# Side-chain choices for a minibinder against a Bordetella acetyltransferase

This site asks a binder to accommodate a lot of charge alongside a little grease. On the target, a GNAT family N-acetyltransferase from Bordetella, arginine-rich helices also display leucine, methionine and proline, while the neighbouring strands mix acidic and hydrophobic side chains. The starting design is a 93-residue helical minibinder. Every structure and binding effect described here is computed, not measured.

Target sequence: MDHPVLPDTMQFLPVDDHDFDAMAELRALAMRPSLERLGRYDPERSRNRLRATFVPADMRWICHEGARVGFYAVSREAGAMRLDHLYLHPDAQGLGLGRMVVQAVIAQARTNGLPLRVTALRGSESNAFYRRNGFVRAGESEWDIEYEHAAP

Starting binder: KLKKEVKEVKKEKPKFLSFKEMLKFMLKILSKLLKDYADDDEVRDDIFEFQRDVKRLYKRHEKDEDYSPAGNEKVDMMLDDLLDLLEILEKLS

## E42L

Introducing E42L into the binder greatly increases its predicted affinity for the target. In helix 3, the original glutamate lies against target S34 and R37 and forms a salt bridge with the arginine. Leucine stays against both, reaches target P33 and adds a backbone hydrogen bond to S34.

Binder D40 takes over the pairing with R37, and binder E49 gains a salt bridge to target R27. The likely benefit is better nonpolar coverage while R37 still has an acidic partner. This mutant becomes the current lead.

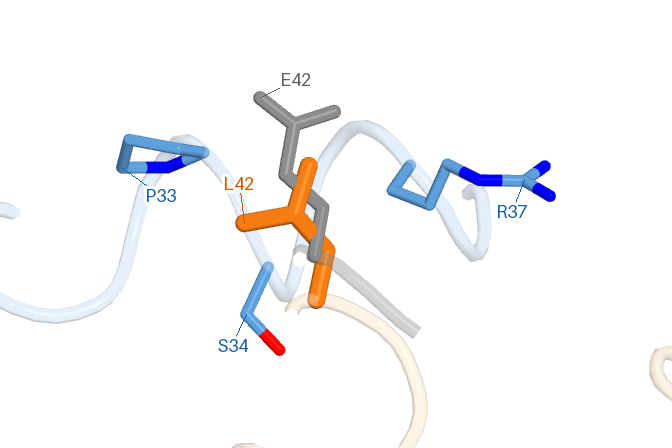
E42L beside target P33, S34 and R37, with the old side chain in gray, the new one in orange and target residues in blue. Only one of the repeated predictions is pictured each time, with dashes for its possible hydrogen bonds; a bond that most other predictions lack is treated as absent in the text.

## K35L and K59Q

For K35L with K59Q, predicted binding is lower than for the current lead. Binder K35, in helix 2, rests against target W143, whereas leucine only grazes E142. In helix 3, K59 pairs with target E77 despite the nearby positive charge of R82, and glutamine finds no lasting partner. Either loss could explain the decline.

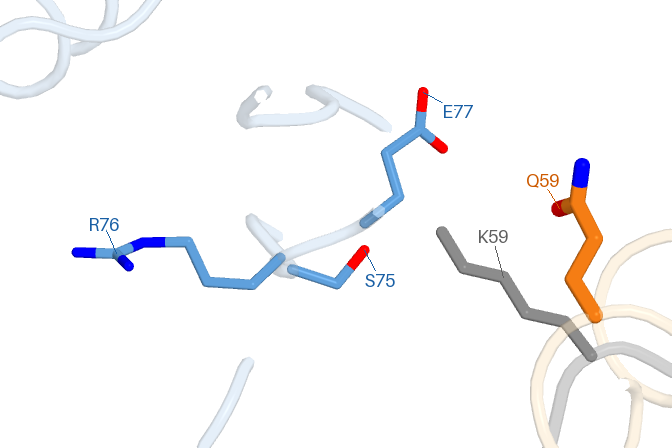
K59Q with target S75, R76 and E77.

## L42V and F48Y

The modelled interaction between the target and the L42V/F48Y mutant suffers badly. The shorter valine touches only target S34, giving up P33, R37 and the backbone hydrogen bond. Tyrosine at 48, also in helix 3, keeps phenylalanine's contact with target L121 and adds a hydrogen bond to D144. Lost coverage at 42 is a plausible cause, although the tyrosine is not tested alone.

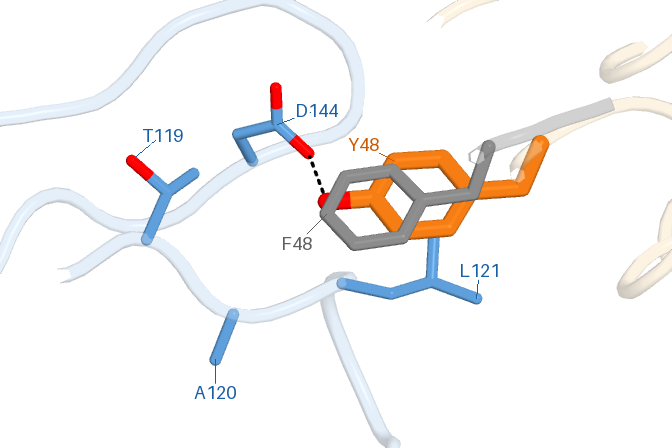
F48Y with target T119, A120, L121 and D144.

## F50K and D84Y

Introducing F50K and D84Y sharply decreases predicted affinity. Binder F50, in helix 3, lies against target R49, and lysine puts a positive charge near both R49 and R40. In helix 4, binder D84 forms salt bridges with target R40 and R45, which tyrosine can only lean against. Both substitutions make the binder less negative opposite an arginine cluster, so either or both may be costly.

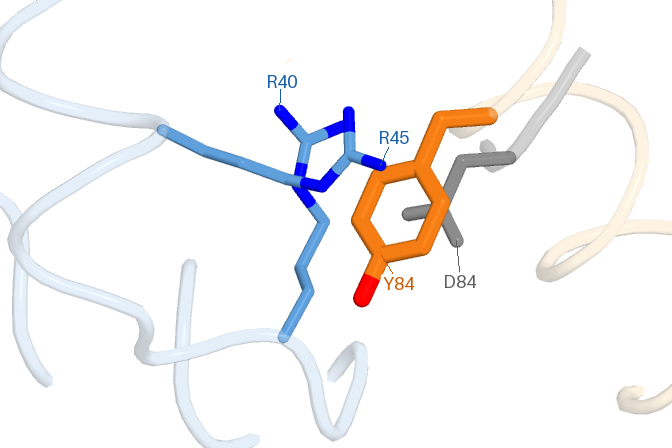
D84Y with target R40 and R45.

## F50P

For F50P, predicted binding is far lower. Where phenylalanine sat against target R49, there are no new contacts to compare, because the mutant cannot be placed reliably on the target. Proline lacks the backbone NH that a helix needs, so it may distort helix 3 as well as removing the aromatic ring.

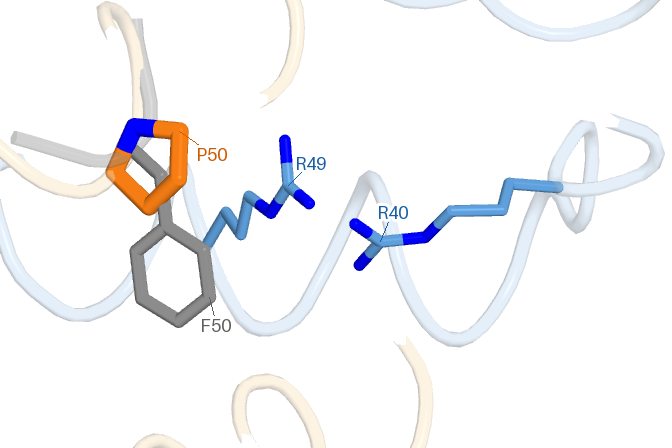
F50P with target R40 and R49.

## L42N and R60Q

The computed interaction with the L42N/R60Q mutant suffers. Asparagine still touches target S34 and R37 but loses P33 and the backbone hydrogen bond, and binder D40 no longer pairs with R37. Binder R60, in helix 3, contacts target V55 and hydrogen-bonds to the backbone of A52, while glutamine shifts to T53. The result fits a preference for leucine at 42, though R60Q may contribute.

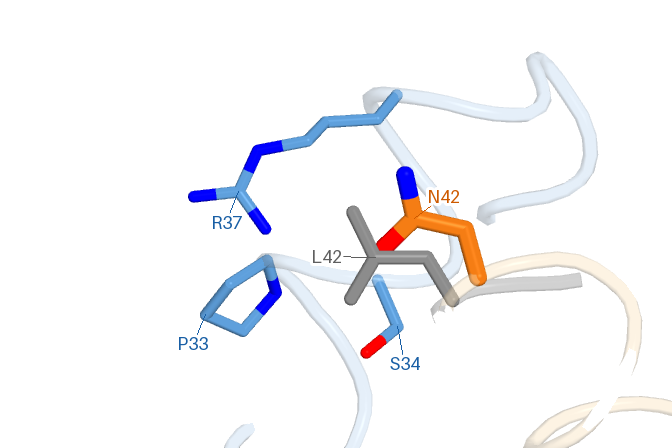
L42N with target P33, S34 and R37.

## L85Y

Introducing L85Y lowers the binder's expected affinity. Leucine and tyrosine both sit against target L38 and R40 from helix 4, but the mutant loses the salt bridge between binder D46 and R40. The larger ring may fit poorly and disturb the charge pairing beside it.

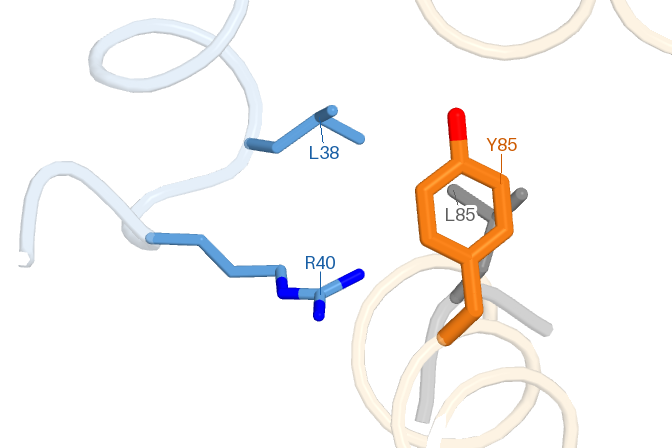
L85Y with target L38 and R40.

## D81W

For D81W, modelled binding is much lower. From helix 4, the aspartate forms salt bridges with target R40, R45 and R49, plus a backbone hydrogen bond to R40. Tryptophan replaces these with packing against R49 and A52, and binder D46 also loses its salt bridge to R40. A compact carboxylate appears to suit this concentration of positive charge far better than a bulky ring.

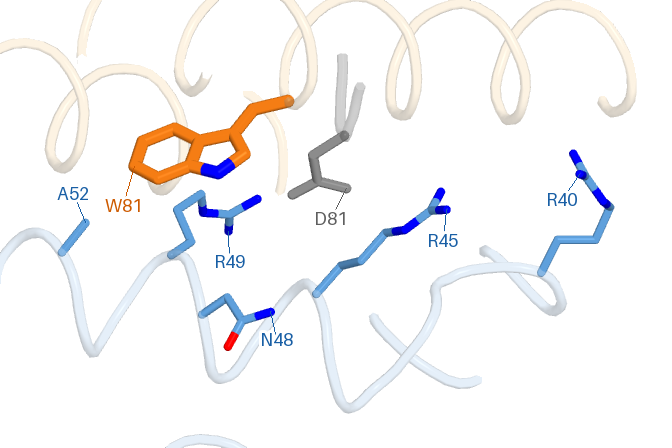
D81W with target R40, R45, N48, R49 and A52.

## R44S and L92W

The predicted interaction with the R44S/L92W mutant is essentially unaffected. Binder R44, in helix 3, contacts target L121 and hydrogen-bonds to the backbone of R122, while serine merely brushes L121. At the end of helix 4, tryptophan makes fuller contact with target R37 and L38 than leucine does. The effects may cancel, or both may be small, and neither substitution is carried forward.

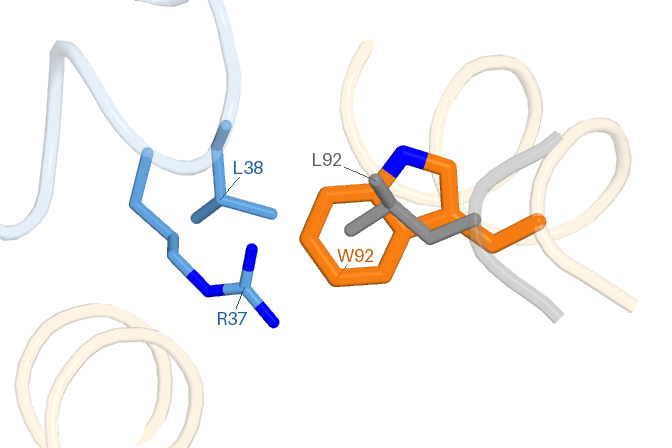
L92W with target R37 and L38.

## L85T

Introducing L85T decreases predicted affinity. Threonine hydrogen-bonds to target R40 but gives up leucine's packing against L38 and R40, and binder V43 loses touch with L38 too. Taken with L85Y, this suggests that the position suits a medium-sized aliphatic side chain better than a larger ring or a smaller polar group.

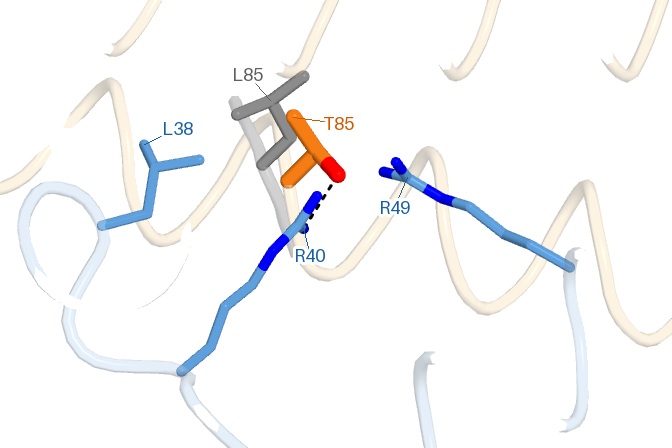
L85T with target L38, R40 and R49.

## L89I

For L89I, computed binding is lower. This helix 4 leucine only skims target L38, and isoleucine has no persistent contact. So small a change hardly explains the result, although branching next to the backbone could make the helix less favorable.

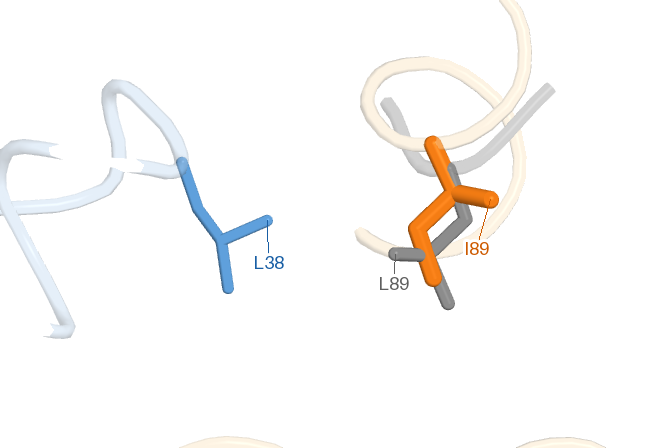
L89I with target L38.

## D53E and L89M

The modelled interaction with the D53E/L89M mutant suffers. Binder D53, in helix 3, forms salt bridges with target R27 and R49, but the longer glutamate hydrogen-bonds to T53 and H85 instead. Binder E49 picks up target R49 and loses its packing against Y87. Methionine at 89 remains as marginal to target L38 as leucine. The rearranged charge network is a reasonable suspect, but L89I shows that position 89 can matter too.

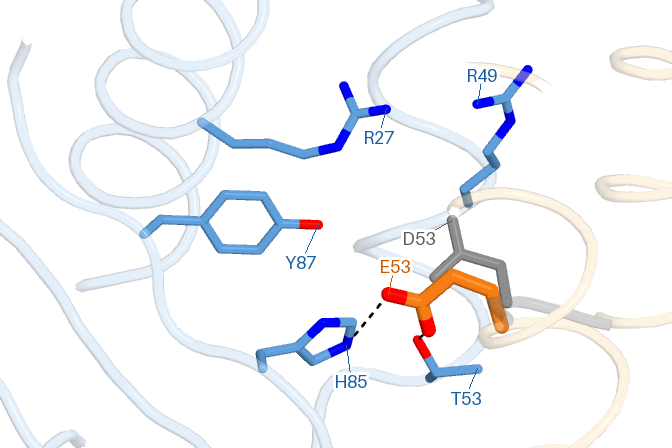
D53E with target R27, R49, T53, H85 and Y87.

## R44F and R56E

Introducing R44F and R56E greatly decreases expected affinity. Phenylalanine keeps the contact with target L121 but loses the hydrogen bond to the backbone of R122. Binder R56, in helix 3, lies against target T53, D84 and H85, close to the positive R27.

Glutamate retains the T53 contact and a hydrogen bond to H85, but sets its negative charge beside target D84. Since the R44S mutant loses the same R122 bond with little net effect, this repulsion is the likelier cause, though neither substitution is isolated.

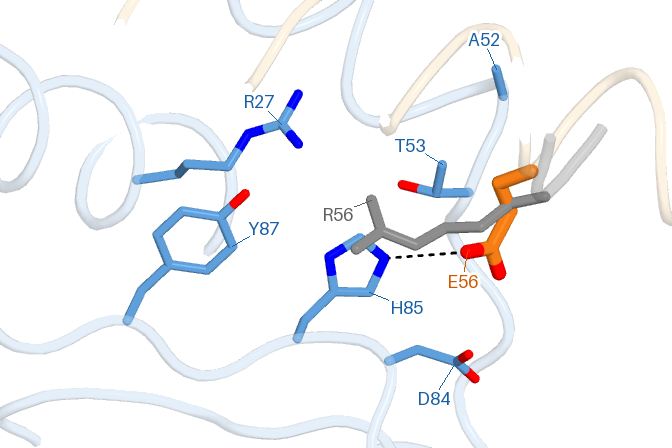
R56E with target R27, A52, T53, D84, H85 and Y87.

## D46E and L92M

For D46E with L92M, predicted binding is higher. Glutamate at 46, in helix 3, keeps aspartate's salt bridges to target R40 and R49 and its contact with L38. It gives up a backbone hydrogen bond to S34 and reaches target L35. Methionine at 92, like leucine, is only in glancing contact with target R37 and L38.

The extra methylene at 46 plausibly adds packing without sacrificing charge, but the gain belongs to the pair. This mutant becomes the current lead.

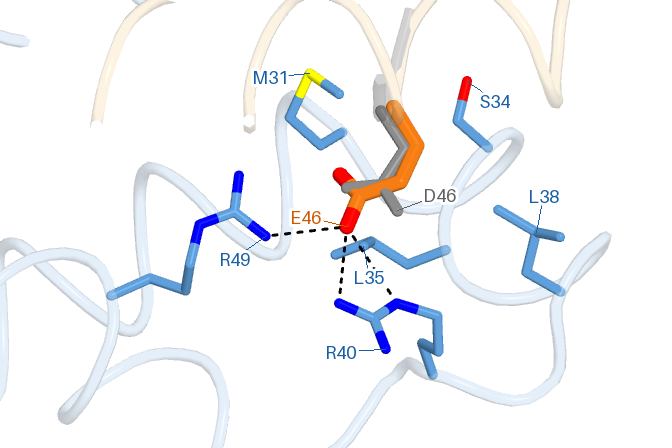
D46E with target M31, S34, L35, L38, R40 and R49.

## I88F

The predicted interaction with the I88F mutant suffers heavily. Both side chains meet target L38 and R40 from helix 4, so the explanation may lie nearby. Binder L42 gains contact with L38 but loses P33 and its backbone hydrogen bond to S34, and binder D40 lets go of target R37. The bulkier ring seems to displace the contacts that came with E42L.

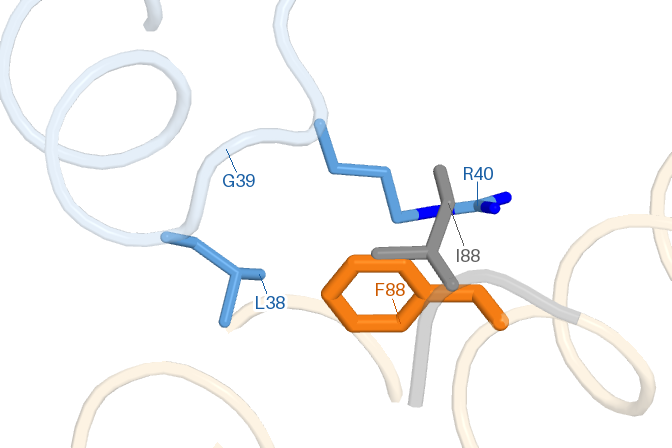
I88F with target L38, G39 and R40.

## K59R

Introducing K59R leaves predicted affinity about unchanged. Arginine keeps lysine's salt bridge to target E77 and adds one to target D84, while remaining close to R82. Elsewhere, binder E49 loses its pairing with target R27, which may offset the gain. The current lead keeps its lysine.

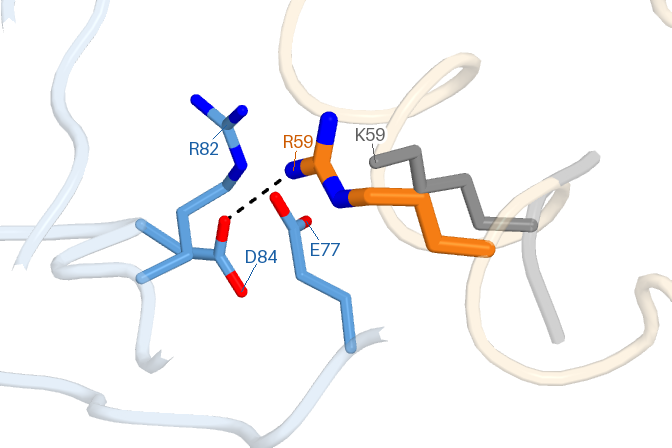
K59R with target E77, R82 and D84.

## The resulting design

The best design overall carries E42L, D46E and L92M. It is predicted to bind far better than the starting binder, and its interface is modelled with confidence.

Final binder: KLKKEVKEVKKEKPKFLSFKEMLKFMLKILSKLLKDYADDDLVRDEIFEFQRDVKRLYKRHEKDEDYSPAGNEKVDMMLDDLLDLLEILEKMS

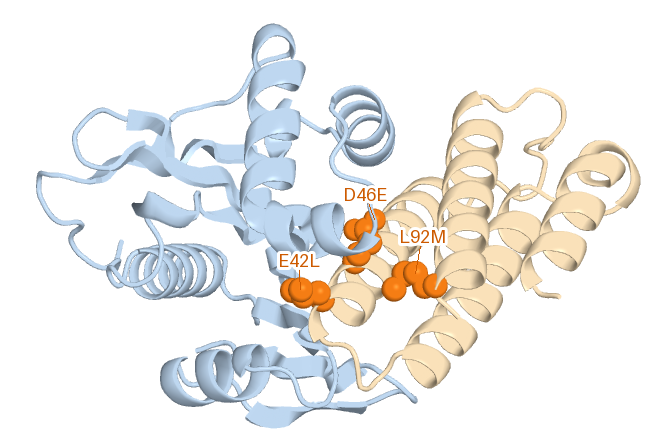
The whole final complex, with the target in pale blue, the binder in pale orange and the side chains that differ from the start as orange spheres.

## What this target wants

The predictions favor acids facing the arginine cluster of target R40, R45 and R49. Binder D81 has the clearest support, with E46 and D84 completing the network and D53 linking target R49 to R27. Length appears to matter as well as charge: glutamate features in the improved mutant at 46, but in a poorer one at 53, each time with a second substitution.

Beside those charges, the predictions favor medium-sized aliphatic side chains. Binder L42 covers target P33, S34 and R37, while L85 and I88 meet L38 and R40. Leucine is also preferred at 89, and F50 is worth keeping against target R49. Toward the strands, the best design places F48 against target L121 and basic side chains at 56 and 59, near target D84 and E77, though the evidence for these comes mostly from paired substitutions. Lysine and arginine look interchangeable at 59.

The models argue against aromatic rings at binder positions 81, 85 and 88, a small polar residue at 85 and proline within helix 3. More tentatively, they disfavor valine or asparagine at 42, a positive charge at 50 and a negative one at 56. An added hydrogen bond or salt bridge is not enough to predict a gain, so judge each substitution by what happens to the contacts around it.